Interviewer: The target is an acyl carrier protein from Burkholderiaceae.

Target sequence: MMEVKEVRQCSSEGEAVAWQRVCEQVSELLIIHFGLMDKQVTFATRLDEDLALDSLDLVEFGMVLRDQFQVDLSIEMLRLPYTVGDMASLVAAALAESQEKG

Starting minibinder: SLLEFFQRIFEIFERYPEIRQILREFKKQFESLGPDFDDEEYEKIREQFRKQVEEEVPDEEVDLLVEFLDFLIEQIRKKARRRRRRRRRRRRQ

Designer: Every structure and binding effect here is computed, with nothing measured in the laboratory.

Interviewer: Is the first step, Arg24Ala/Phe68Leu/Arg86Asp in the binder, favourable or unfavourable?

Designer: Unfavourable, by prediction, with no reliable placement on the target. Binder Arg24 forms salt bridges with target Asp57 and Glu60, which alanine cannot do. Binder Phe68 rests on target Ser55 and Leu56, while Arg86 has no stable partner. The first two mutations are the likelier culprits, and the starting design remains the baseline.

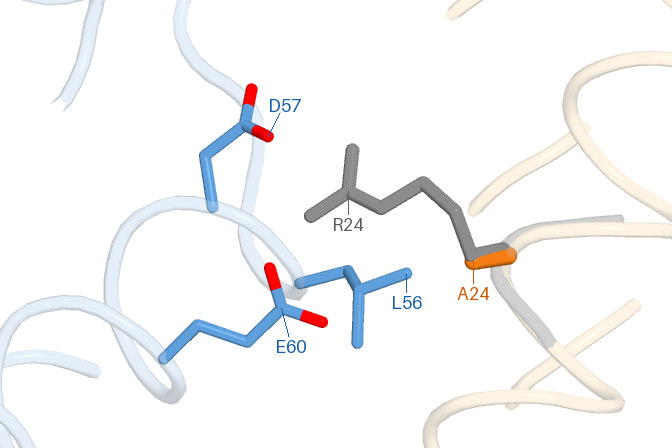
Arg24Ala beside target Leu56, Asp57 and Glu60, with the old side chain gray, the new one orange and target residues blue. Dashes in these pictures mark polar contacts in a single prediction; the discussion ignores those that don't recur across predictions.

Interviewer: True or false: with Lys79Trp/Arg82Asn, the binder no longer binds as well as the baseline.

Designer: True, predicted binding is weaker, and the pose is uncertain. Binder Lys79 and Arg82 both pair with target Asp48, and Lys79 also contacts target Ala52 and the Leu53 backbone. Removing both positive charges beside an acid is a plausible cause.

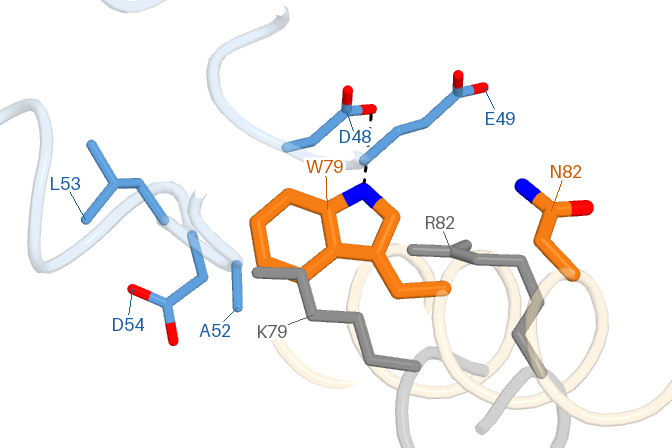
Lys79Trp/Arg82Asn near target Asp48, Ala52 and Leu53.

Interviewer: Does Leu2Lys/Leu3Ala hurt or help?

Designer: It is predicted to help and becomes the baseline. Binder position 2 has no lasting contact either way, and position 3 trades packing on target Ile75 for a graze of target Arg79. Elsewhere, binder Lys79 gains a salt bridge to target Asp54, while Phe13 and Phe68 lose some packing. These contacts don't clearly explain the gain.

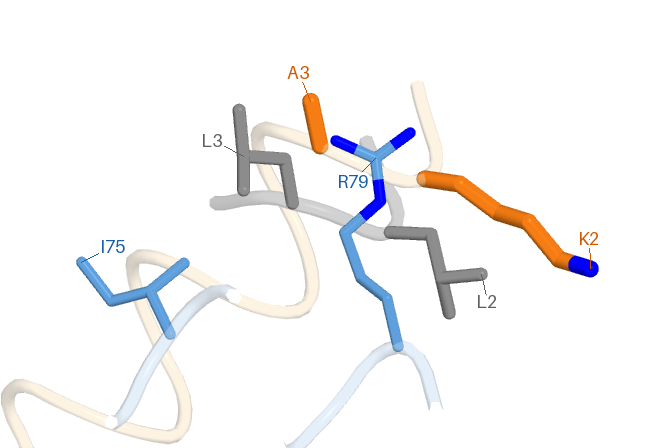
Leu2Lys/Leu3Ala near target Ile75 and Arg79.

Interviewer: Is Phe13Gln/Lys78Arg favourable or unfavourable?

Designer: Strongly unfavourable in the prediction, with no dependable pose. Binder Phe13 lies against target Val59, whereas Lys78 makes no consistent contact. I suspect polar glutamine is a poor substitute for a ring on that hydrophobic surface.

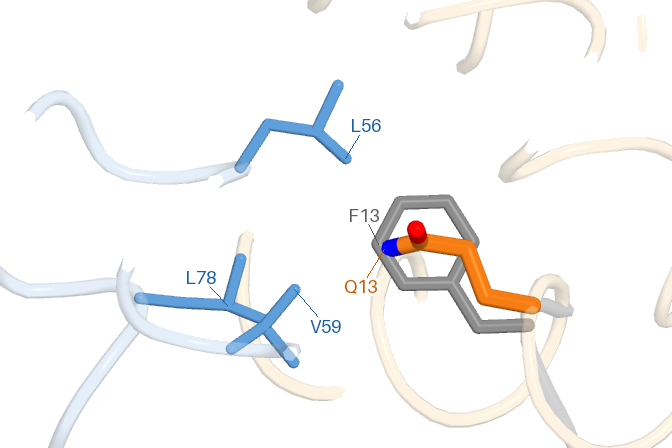
Phe13Gln near target Leu56, Val59 and Leu78.

Interviewer: True or false: Glu14Asp/Lys79Phe leaves binding weaker than the baseline's.

Designer: False, predicted binding improves, so both mutations carry forward. Binder Asp14 keeps the salt bridge to target Arg66. Binder position 79 gives up its bridge to target Asp54 and its hydrogen bond to the Ala52 backbone, and the new ring spreads over target Asp48, Ala52, Leu53 and Asp54. Broad packing may be worth more here than an exposed charge pair.

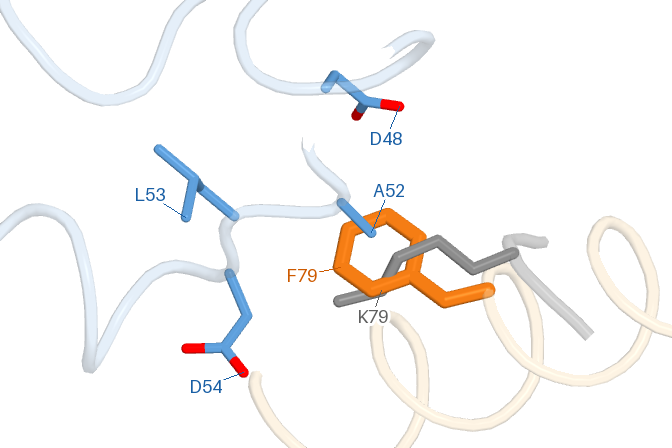
Lys79Phe against target Asp48, Ala52, Leu53 and Asp54.

Interviewer: Does Gln7Asn/Gln75Arg hurt or help?

Designer: It hurts predicted binding badly, and no convincing complex emerges. Binder Gln7 only brushes target Ile75, but binder Gln75 hydrogen-bonds to both the side chain and backbone of target Ser55. Arginine is longer and its tip only donates hydrogen bonds, so it probably cannot reproduce that fit.

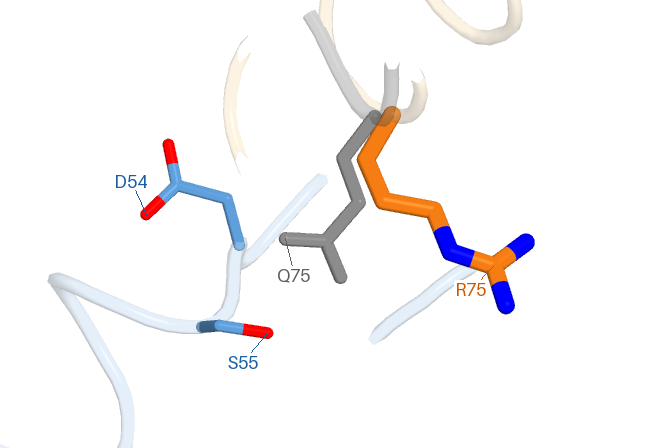
Gln75Arg beside target Asp54 and Ser55.

Interviewer: And Arg24Gln/Arg82Lys, favourable or unfavourable?

Designer: Very unfavourable, as modelled, and the binder docks differently. Binder position 24 leaves target Asp57 and Glu60 for target Ile75, while position 82 abandons target Asp48 and pairs with Glu60. The two arginines may help hold the binder's orientation, and keeping the positive charge at 82 does not rescue this variant.

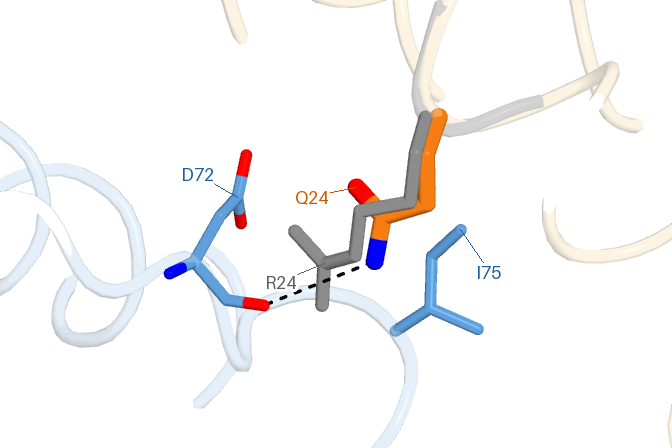
Arg24Gln with target Asp72 and Ile75, the old binder overlaid for comparison.

Interviewer: True or false: Phe10Tyr/Phe71Leu weakens binding relative to the baseline.

Designer: False, the computed binding is better, and this is the new baseline. Binder Tyr10 still packs on target Met63 and Arg66, and it adds a hydrogen bond to Arg66. Binder Leu71 only skims target Ser55, where phenylalanine packed. A ring with a polar tip seems suited to a site that is part hydrophobic and part charged, though either mutation could contribute.

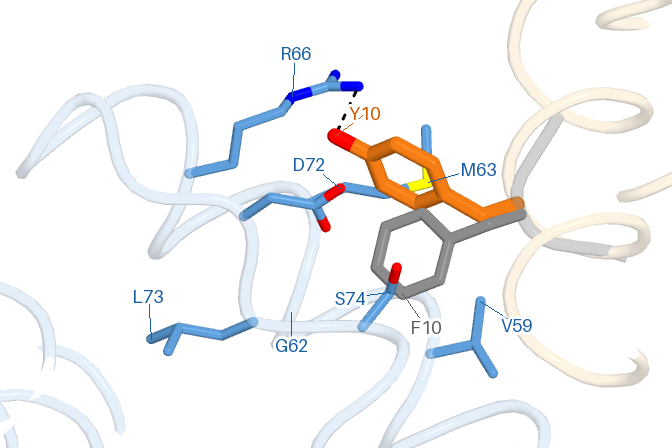
Phe10Tyr near target Met63, Arg66 and Ser74.

Interviewer: Does Phe6Leu/Phe79Lys hurt or help?

Designer: It hurts, according to the prediction. Binder Leu6 still packs on target Leu78. Binder Lys79 recovers its bonds to target Asp54 and Ala52 but covers less of that loop, and binder Arg82 loses its packing on target Glu49. This fits a preference for phenylalanine at 79, although the smaller side chain at 6 may share the blame.

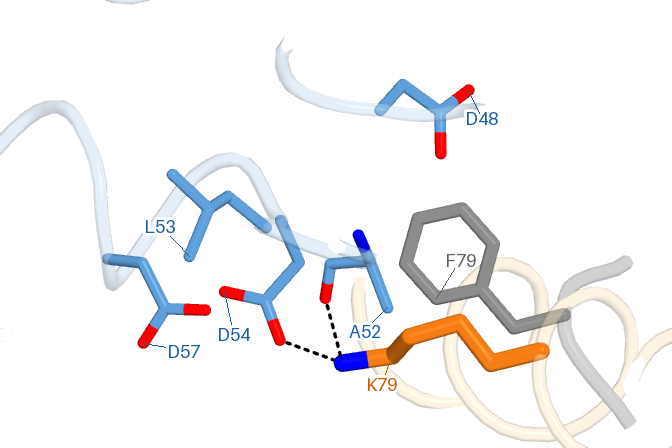
Phe79Lys near target Asp48, Ala52, Leu53 and Asp54.

Interviewer: Is Phe68Asn/Gln75Asp favourable or unfavourable?

Designer: The prediction is severely unfavourable, with no trustworthy docking. Asparagine replaces the binder ring that covers target Ser55 and Leu56. Aspartate at binder position 75 is shorter than glutamine and may not reach target Ser55 to hydrogen-bond. Both mutations disturb the same patch, so I cannot separate them.

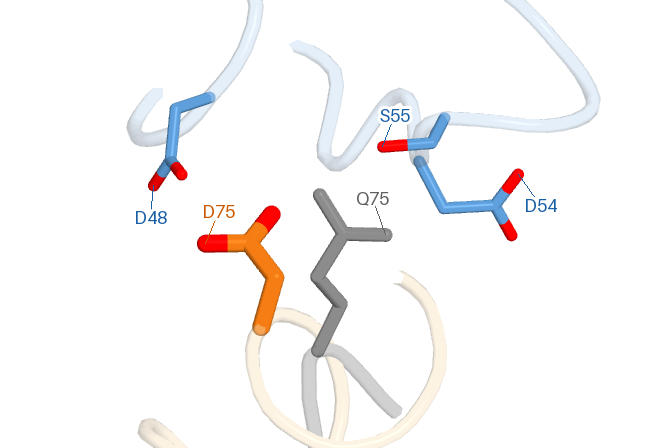
Gln75Asp near target Asp48, Asp54 and Ser55.

Interviewer: True or false: with Ile9Phe/Phe13Tyr, the binder falls behind the baseline.

Designer: False, it is expected to bind about as well, and the baseline stays. Binder Phe9 packs on target Val59, which isoleucine hardly reached. Binder Tyr13 keeps the ring's contacts with target Leu56, Val59 and Met63 and hydrogen-bonds to target Glu60. However, binder Arg20 loses packing on Glu60, and binder Glu31 comes near the like-charged target Asp54. Gains and losses may cancel.

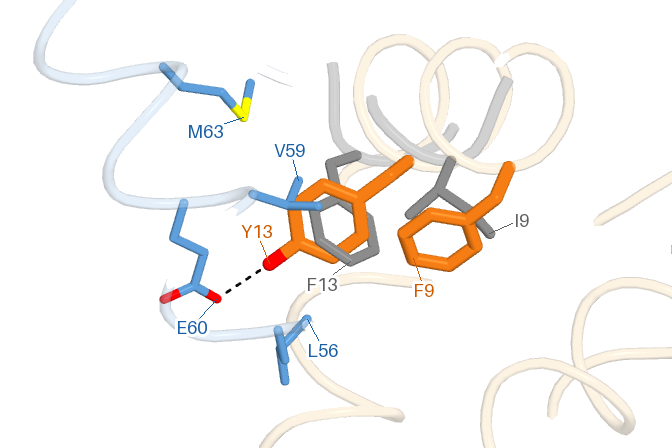
Ile9Phe/Phe13Tyr against target Leu56, Val59, Glu60 and Met63.

Interviewer: Does Asp14Glu/Leu72Val/Gln75Glu hurt or help?

Designer: It helps predicted binding, and all three carry forward. Binder Glu75 preserves the hydrogen bonds to target Ser55 and adds a salt bridge to target Arg79, despite sitting near the negative target Asp54. Binder Val72 keeps target Leu56 but lets go of Asp54, and binder position 14 loses its bridge to target Arg66. Glutamate's glutamine-like reach plus a charge is my likeliest explanation, though it isn't isolated.

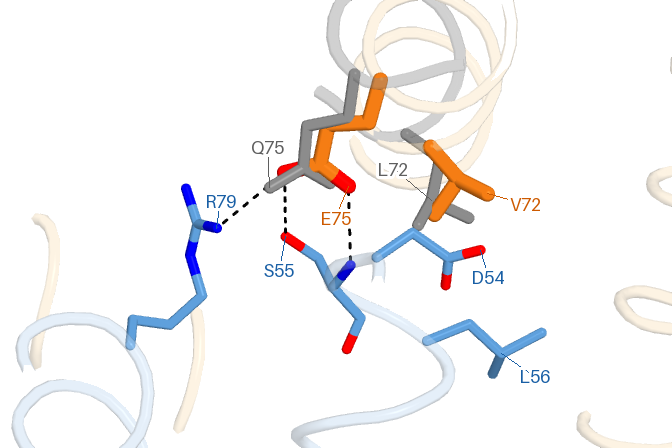
Leu72Val/Gln75Glu near target Asp54, Ser55, Leu56 and Arg79.

Interviewer: Is Ile9Trp/Phe68Thr/Arg82Asn favourable or unfavourable?

Designer: Heavily unfavourable in the model, which finds no credible pose. Threonine probably cannot cover target Ser55, Leu56 and Val59 as binder Phe68 does. Asparagine at 82 cannot form the salt bridge to target Asp48, and tryptophan adds considerable bulk at binder position 9, near target Val59. Any of these could be responsible.

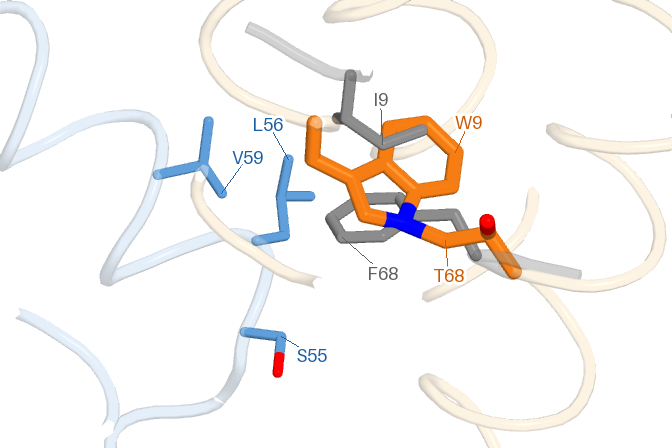
Ile9Trp/Phe68Thr near target Ser55, Leu56 and Val59.

Interviewer: True or false: Phe6Leu/Arg20Leu binds less well than the baseline.

Designer: True, as computed. Binder Phe6 packs on target Ile75, Glu76 and Arg79, whereas leucine makes only glancing contact with target Ser55 and Ile75. Binder Leu20 still touches target Glu60 but cannot form arginine's salt bridge. Binder Glu75 also loses its bridge to target Arg79. Both variants carrying Leu6 fare worse, which hints that the ring matters.

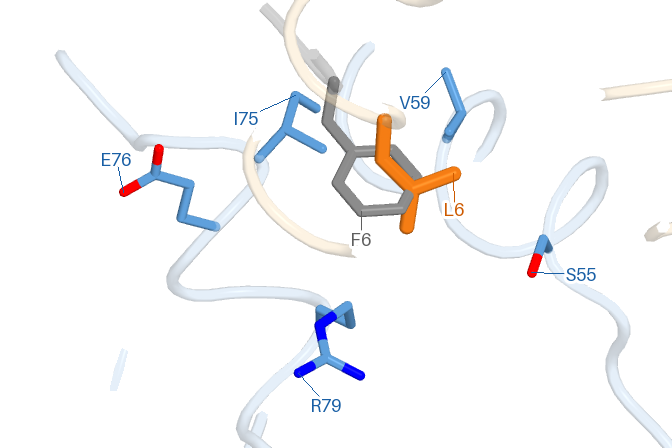
Phe6Leu near target Ser55, Ile75, Glu76 and Arg79.

Interviewer: Does Gln7Glu/Tyr10Asn hurt or help?

Designer: It hurts greatly in the prediction, and the pose shifts. Binder Glu7 turns a hydrogen bond with target Arg66 into a salt bridge. Binder Asn10, though, keeps only target Met63, losing tyrosine's hold on target Arg66 and Ile75. The new charge pair apparently cannot make up for the missing ring.

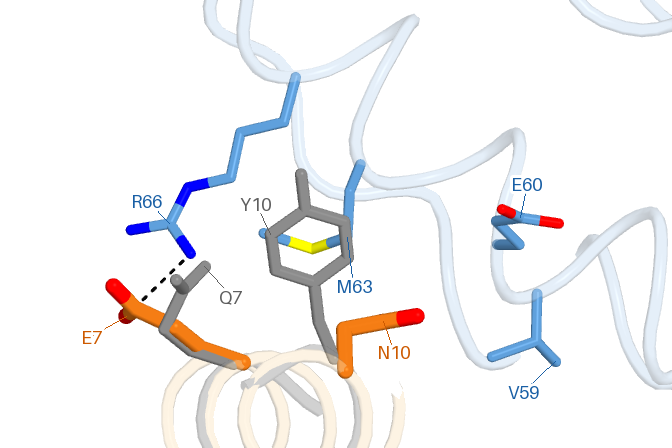
Gln7Glu/Tyr10Asn near target Val59, Glu60, Met63 and Arg66.

Interviewer: Is Leu23Asn/Glu75Tyr favourable or unfavourable?

Designer: Markedly unfavourable by prediction, with the docking left unresolved. Asparagine puts a polar group where binder Leu23 packs on target Leu56. Tyrosine at binder position 75 cannot form the salt bridge to target Arg79 and is probably too bulky to keep the hydrogen bonds to target Ser55.

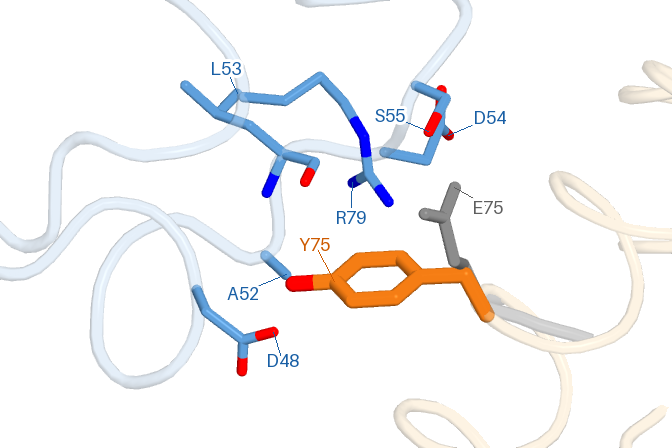
Glu75Tyr near target Asp54, Ser55 and Arg79.

Interviewer: Which design comes out best overall?

Designer: The baseline from step twelve, which differs from the start by Leu2Lys/Leu3Ala/Phe10Tyr/Phe71Leu/Leu72Val/Gln75Glu/Lys79Phe. Its predicted binding is far better than the starting design's, and its interface is modelled with confidence.

Final sequence: SKAEFFQRIYEIFERYPEIRQILREFKKQFESLGPDFDDEEYEKIREQFRKQVEEEVPDEEVDLLVEFLDLVIEEIRKFARRRRRRRRRRRRQ

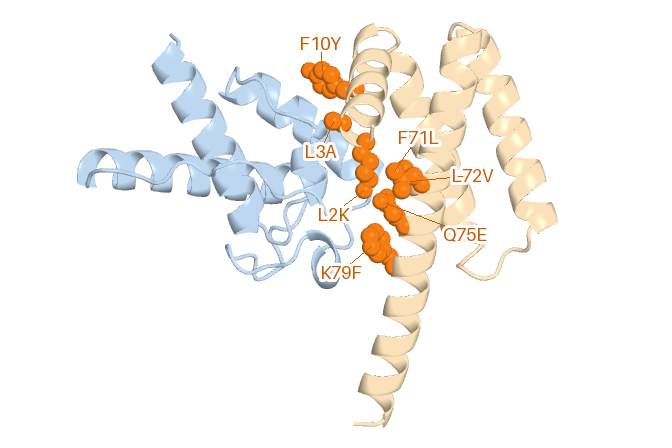
The whole final complex, with the target pale blue, the binder pale orange and side chains that differ from the start as orange spheres.

Interviewer: What does this target want from a binder?

Designer: The predictions favour hydrophobic cover for target Leu56, Val59 and Met63, supplied by a ring at binder position 13, Phe68 and Leu23. They also favour binder Phe6 against target Ile75 and Arg79, Tyr10 hydrogen-bonding to target Arg66, and Phe79 across the target loop from Ala52 to Asp54.

Around that packing, they favour positive side chains facing the target's acids: binder Arg20 and Arg24 at Glu60, Lys27 at Asp54 and Asp57, and Arg82 at Asp48. Binder position 75 does best with glutamine's length, ideally as glutamate, which hydrogen-bonds to target Ser55 and pairs with target Arg79.

They disfavour small or polar replacements for the rings, giving up those arginines, and shorter or bulkier side chains at 75. Since every step combines mutations, each single-position preference remains an inference.